Researcher: The target is a tetratricopeptide repeat protein from Pseudomonas.

Target sequence: MACYPVDADIAAYNDLGFYFAEGGEQHLWAMQIYEKLLDLAPGRIPLQLNVADSLWALGQHDDAKSHYAIYRDAMLTKAPANRIPDRVQLRLK

Starting minibinder: SEEEEEVKKEIEEIKEEIFEIMLKELDKKKKGKPKKKKKWDPKDLERLFELIIKLLDLGGNPKLAKKIHKALIAAAKGDVKKFEEIVEEN

Co-folded model of the target and the binder:
Amino acid sequence: MACYPVDADIAAYNDLGFYFAEGGEQHLWAMQIYEKLLDLAPGRIPLQLNVADSLWALGQHDDAKSHYAIYRDAMLTKAPANRIPDRVQLRLK
Amino acid sequence: SEEEEEVKKEIEEIKEEIFEIMLKELDKKKKGKPKKKKKWDPKDLERLFELIIKLLDLGGNPKLAKKIHKALIAAAKGDVKKFEEIVEEN
Repeated sequence: MACYPVDADIAAYNDLGFYFAEGGEQHLWAMQIYEKLLDLAPGRIPLQLNVADSLWALGQHDDAKSHYAIYRDAMLTKAPANRIPDRVQLRLK
Repeated sequence: SEEEEEVKKEIEEIKEEIFEIMLKELDKKKKGKPKKKKKWDPKDLERLFELIIKLLDLGGNPKLAKKIHKALIAAAKGDVKKFEEIVEEN
């Protein structure tokens, strides 16, 4: 079996999804990429944030809150709370 | 096998078309600094998205995906030198 760096693959495609969301204003296209990545690595913290941001932009606030909560909880076990973007706490209210 | 060679050919064709789309964007941007934000041609952006989805469905390729992302950023900025450096990376 070939050794394949899963984290590197996820990061590269997550960045491409983000480009479509923010640079292309195409959150629905970004979500198609993200959904495939979530199947591969649901625990990837930067992916959860990007998913939540795109769902929020699409008006799907309840779904976005679910992903913001996953991101926040994971960040609190990994990093100081001040590394969490302000929008995450604001949107979770 | 013939199936593996067909997948490799398809990946190469996808790669070629992706970079052609990015070169078109690069040419639009390199004519000086933008005086206002220029948007992607919607058809070009949609095609780029379709090709990236096809690449992901073929099993992913992290080196190519990273190269595409870096090249895309350079093309959007009209940075010809950076784009050419990225294209020539191994």

Modeller: All structures and mutation effects here are computed predictions, not measurements.

Researcher: What do the binder mutations L45->A and A76->Y do?

Modeller: The design is predicted to bind far more weakly, with no reliable placement on the target. L45, in helix 2, rests against the target's F20 and W29, and alanine would cover less of those rings. A76, in helix 3, only grazes the target's Y19, so tyrosine might crowd it.

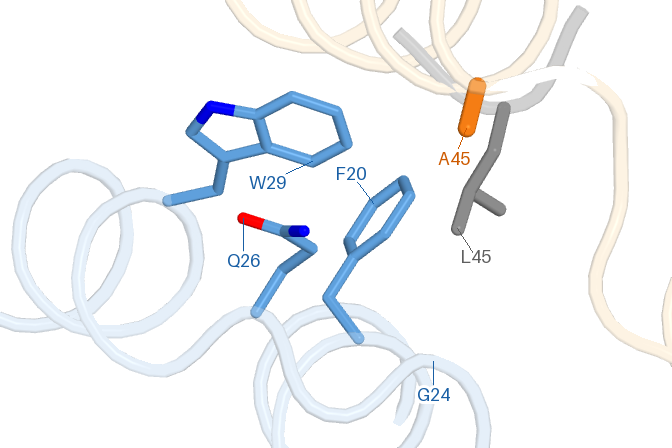
L45->A near target F20 and W29, with the old side chain gray, the new one orange and target residues blue. Throughout, dashed lines are the polar contacts of just the one model drawn; the description keeps to bonds found in a majority of the models.

Researcher: What about L45->R, K66->S and L72->A?

Modeller: Predicted binding is much weaker, and the pose is uncertain. Arginine brings charge to an aromatic patch, while alanine shortens helix 3's reach toward the target's Y19. K66 hardly meets the target's A12, making the leucines the likelier culprits.

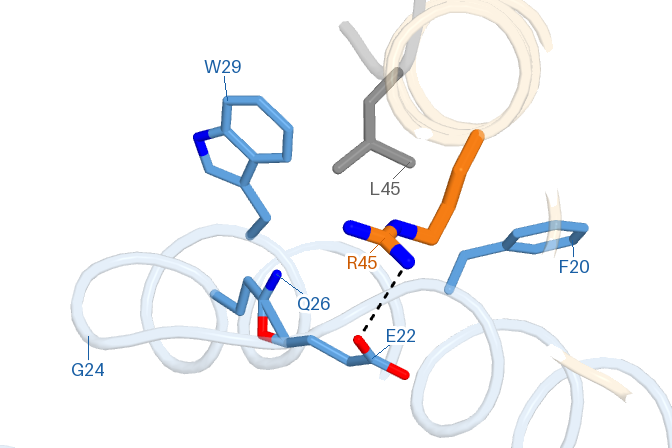
L45->R beside target F20 and W29.

Researcher: And I53->N with L72->S?

Modeller: This pair is expected to bind far more weakly, without a dependable pose. I53 in helix 2 lies against the target's Q32, I33 and K36. Both mutations make hydrophobic contact residues small and polar, probably sacrificing nonpolar burial.

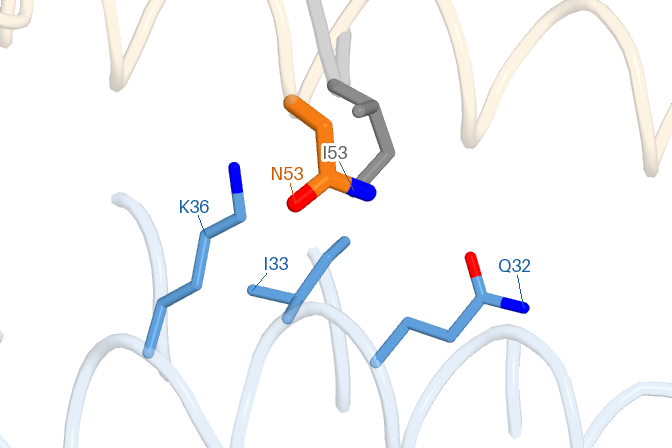
I53->N near target Q32, I33 and K36.

Researcher: How do L45->I and D57->F fare?

Modeller: They are predicted to weaken binding greatly, leaving the binder's position unresolved. Phenylalanine cannot keep the salt bridge from D57, in helix 2, to the target's K36. Isoleucine branches closer to the backbone than leucine and may also fit poorly.

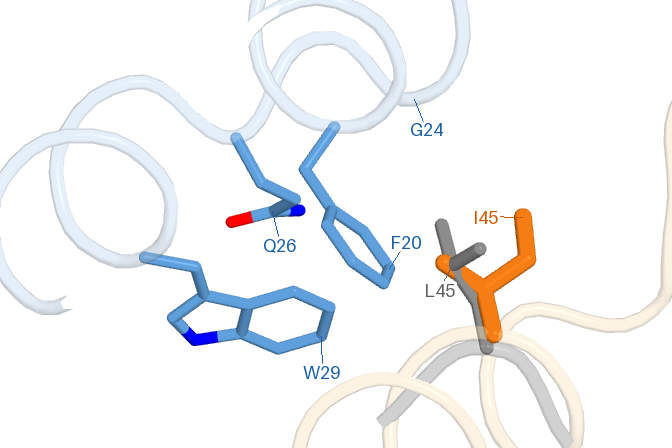
L45->I, overlaid on the parent's pose, near target F20 and W29.

Researcher: Suppose we make F49->E and L55->N.

Modeller: Much weaker binding is predicted, with no trustworthy pose. F49 in helix 2 nestles among the target's F20, W29, Q32 and I33, a largely nonpolar site where burying a carboxylate should be costly. L55 only brushes the target's Y13, though its mutation could contribute.

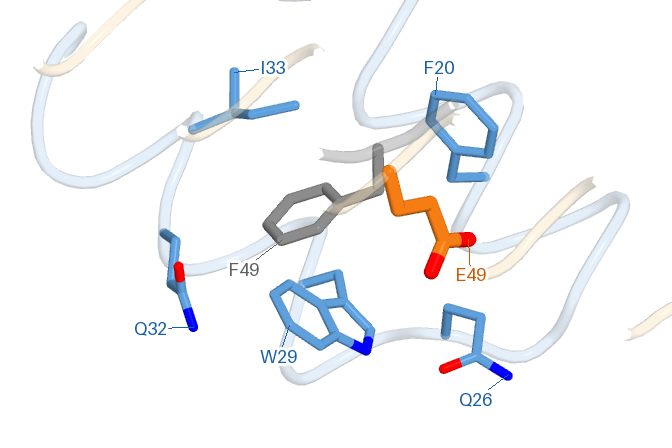
F49->E among target F20, W29, Q32 and I33.

Researcher: What happens with E46->L, I52->N and L72->H?

Modeller: The design is predicted to bind far more weakly and finds no clear position. In helix 2, E46 touches the target's W29, and I52 meets its Y13, L16 and F20. Asparagine seems ill suited to that greasy surface, but histidine also adds polarity beside the target's Y19.

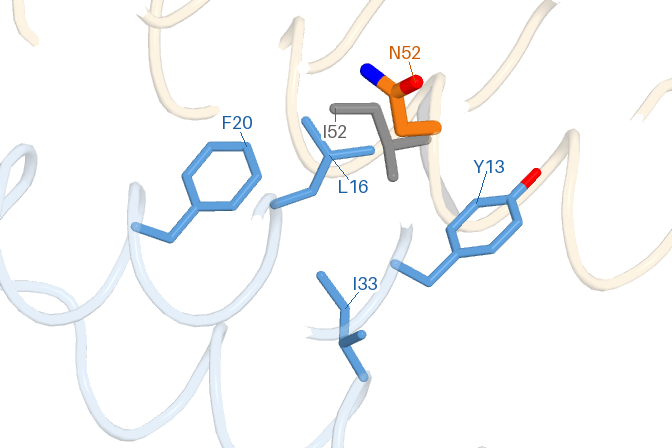
I52->N, overlaid on the parent's pose, near target Y13, L16 and F20.

Researcher: And N61->V with A65->L?

Modeller: Modelled binding becomes much weaker. The binder's loop residue 61 loses a backbone hydrogen bond to the target's Y13 and now just skims it. L65, in helix 3, still touches Y13, and binder L56 gains target I33. Leucine's extra bulk may disturb the fit.

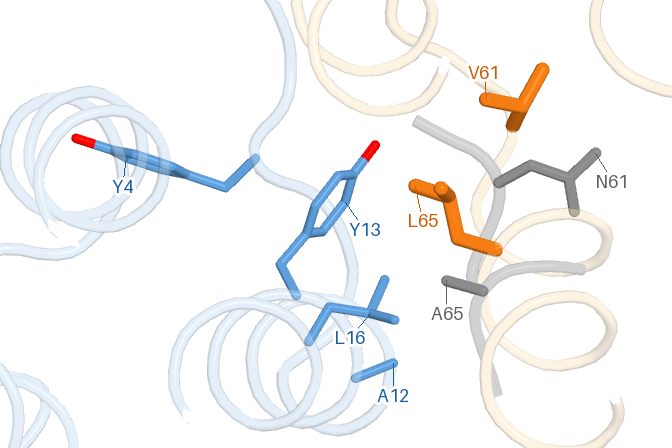
A65->L and N61->V around target A12 and Y13.

Researcher: What if A65->L comes with P62->T?

Modeller: That too is predicted to bind far more weakly. In helix 3, P62 touched the target's Y4 and D9; threonine touches A8 and hydrogen-bonds to D9. L65 spreads across target D9, A12 and Y13. Backbone bonding to Y13 shifts from binder N61 to L55 and L56, and I53 leaves target Q32. Despite the added contacts, leucine may be forcing an unfavorable rearrangement.

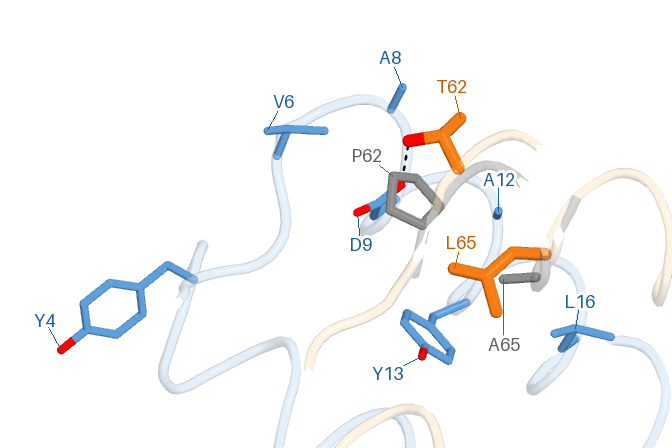
P62->T and A65->L near target D9, A12 and Y13.

Researcher: How about L45->Q, F49->Y and D57->T?

Modeller: Expected binding is far weaker, with no convincing pose. Glutamine and the tyrosine hydroxyl add polarity around the target's F20 and W29, while threonine removes the charge pairing with its K36. Any of these could be responsible.

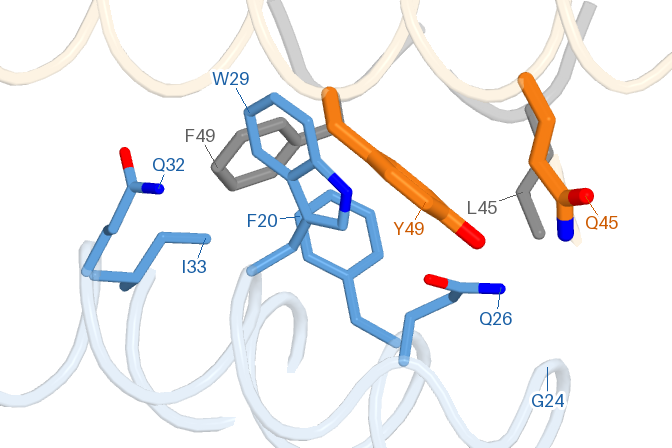
F49->Y and L45->Q near target F20, W29 and I33.

Researcher: What do E46->K, L56->F and K70->R give?

Modeller: This design is predicted to bind more tightly and becomes the parent sequence. In helix 2, F56 keeps leucine's contacts with the target's Y13, K36 and L37 and also reaches L40, plausibly filling that hydrophobic site better. K46 still touches target W29, and position 70 stays without a lasting contact. The mutations share the credit, which comes despite I53 leaving target Q32 and N61 losing its bond to target Y13.

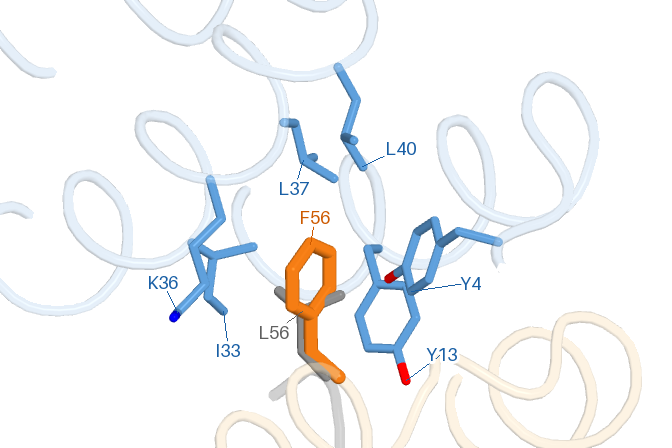
L56->F among target Y13, K36, L37 and L40.

Researcher: And adding G60->A and P62->N?

Modeller: Tighter binding is predicted, so both join the parent sequence. Loop residue 60, previously just near the target's D9 and Y13, now makes a backbone hydrogen bond to Y13. N62 keeps proline's contact with D9 and hydrogen-bonds to it and to the backbone of target A11 and A12. Binder A65 gains target A12, while L48 leaves target F20. Asparagine's amide seems to suit the exposed backbone where this target helix begins.

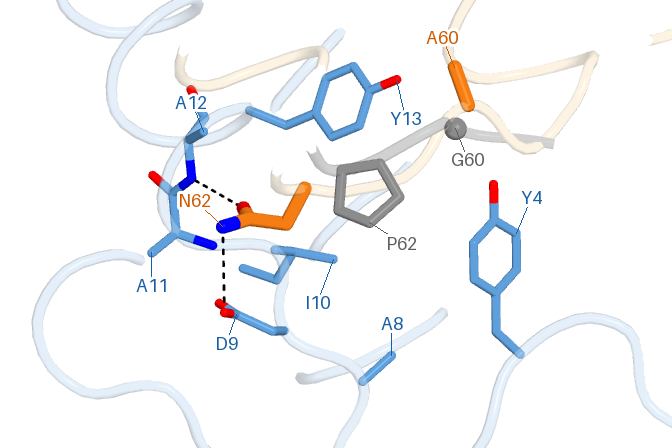
P62->N and G60->A near target D9, A11, A12 and Y13.

Researcher: What about I52->V with L72->M?

Modeller: Predicted binding is about the same, and the parent sequence stays. V52 retains the target's Y13, L16 and F20, while M72 keeps Y19 and adds F20. Binder L45 also reaches target G24. Both replacements stay hydrophobic, which may explain the tolerance, though opposing effects could cancel.

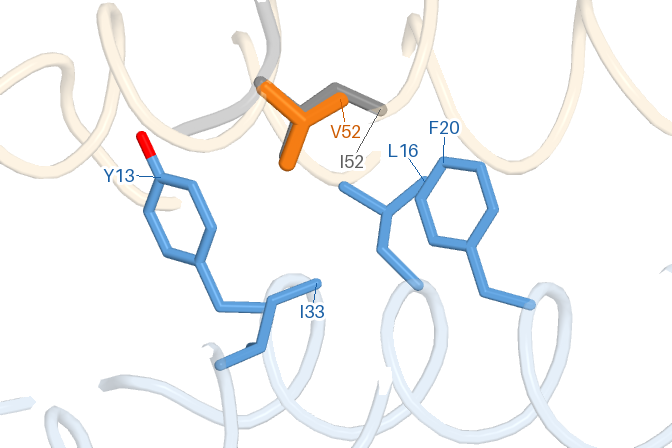
I52->V against target Y13, L16 and F20.

Researcher: And K46->R, I52->L and I53->L?

Modeller: Together they are predicted to bind much more weakly. R46 and L53 preserve contacts with the target's W29 and K36, respectively, and binder L48 regains target F20. But L52 loses target Y13, which valine kept, hinting that branching near the backbone matters here.

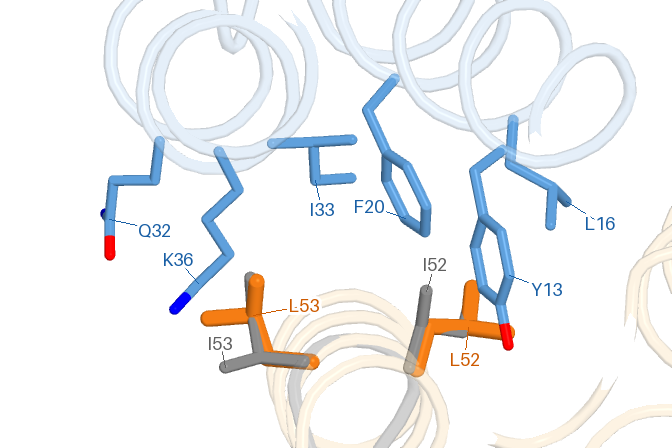
I52->L and I53->L near target Y13, L16, F20 and K36.

Researcher: How do D57->A, A65->Q and A76->L do?

Modeller: Binding is predicted to be far weaker, and the pose becomes unreliable. Alanine cannot form the salt bridge to the target's K36, glutamine may crowd its A12 and Y13, and leucine adds bulk near its Y19. These effects cannot be separated.

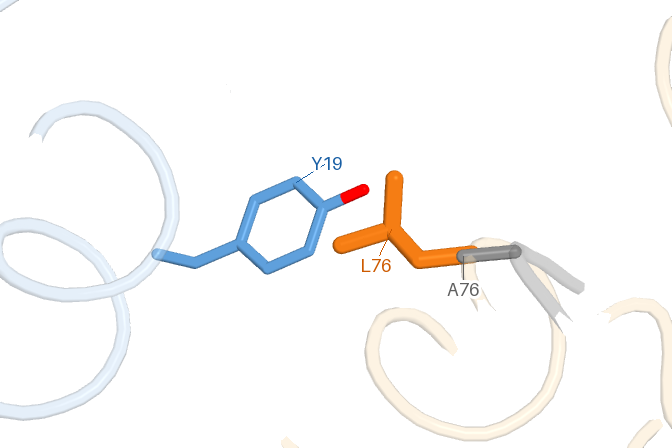
A76->L, overlaid on the parent's pose, beside target Y19.

Researcher: What of L45->A, F49->L and K66->Q?

Modeller: The design is expected to bind much more weakly. A45 keeps the target's F20 but trades W29 for Q26, and L49 keeps F20 and W29 but loses Q32 and I33. Q66 remains peripheral. Binder K39 gains a salt bridge to target E25, and W40 leans on target Y19, apparently without making up for the thinner hydrophobic cover.

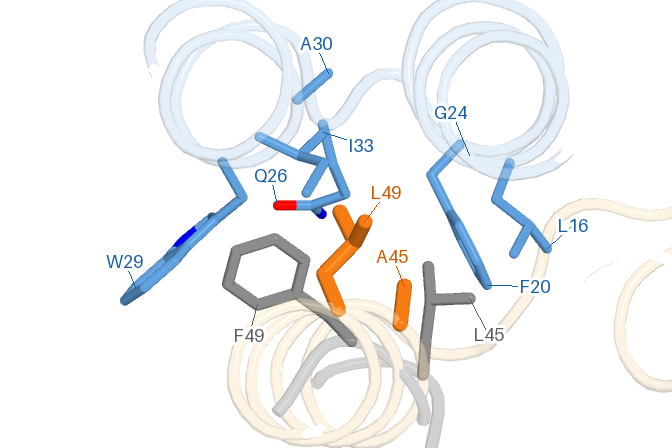
F49->L and L45->A near target F20, Q26, W29 and I33.

Researcher: And I21->T with N62->A?

Modeller: Weaker binding is predicted. A62 touches the target's A8 and D9, with a backbone hydrogen bond to D9, but loses the bonds to A11 and A12. Binder A65 also leaves A12. That supports a role for asparagine, although T21, away from the target in helix 1, could affect the fold.

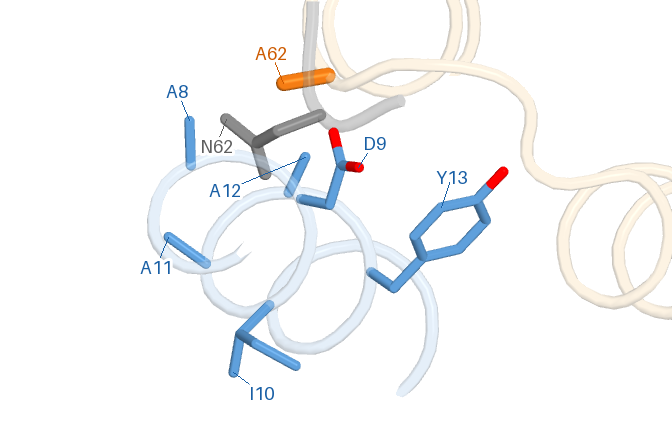
N62->A near target A8, D9, A11 and A12.

Researcher: What do F49->L and A65->I do?

Modeller: They are predicted to make binding far weaker. L49 holds the target's F20, W29 and I33 but loses Q32. I65 still touches target A12 and Y13, yet binder A60 loses its bond to Y13, and N62 switches from the backbone of target A11 and A12 to that of D7 and D9. Binder K39 pairs with target E25. Isoleucine may displace the binder's loop, though the smaller residue at 49 could matter too.

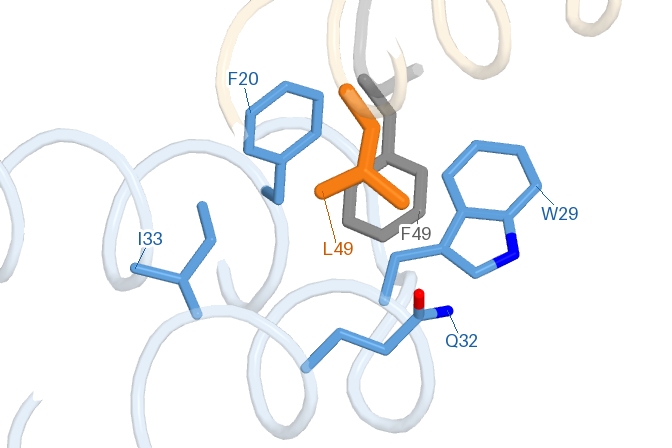
F49->L among target F20, W29, Q32 and I33.

Researcher: Which design is best overall?

Modeller: The one carrying E46->K, L56->F, G60->A, P62->N and K70->R. It has a confidently modelled interface and is predicted to bind far more tightly than the start.

Final sequence: SEEEEEVKKEIEEIKEEIFEIMLKELDKKKKGKPKKKKKWDPKDLKRLFELIIKLFDLGANNKLAKKIHRALIAAAKGDVKKFEEIVEEN

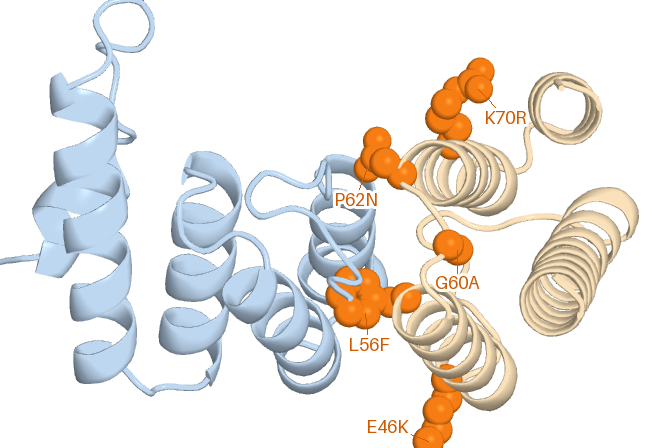
The final complex, with the target pale blue, the binder pale orange and side chains changed from the start as orange spheres.

Researcher: What does this target want from a binder?

Modeller: The predictions favor a hydrophobic face on helix 2: L45 and F49 against the target's F20 and W29, isoleucine or valine at 52 against its Y13 and L16, I53 beside its K36, and F56 reaching its L37 and L40. On helix 3, they favor leucine or methionine at 72 over the target's Y19, which binder W40 and I73 also contact.

The favored polar anchors are D57, paired with target K36, the backbone of A60, bonded to target Y13, and N62, bonded to target D9, A11 and A12.

They argue against charged, polar or very small replacements in the hydrophobic face, losing the acid at 57, and enlarging A65. Because mutations always came in groups, each single-position preference remains an inference.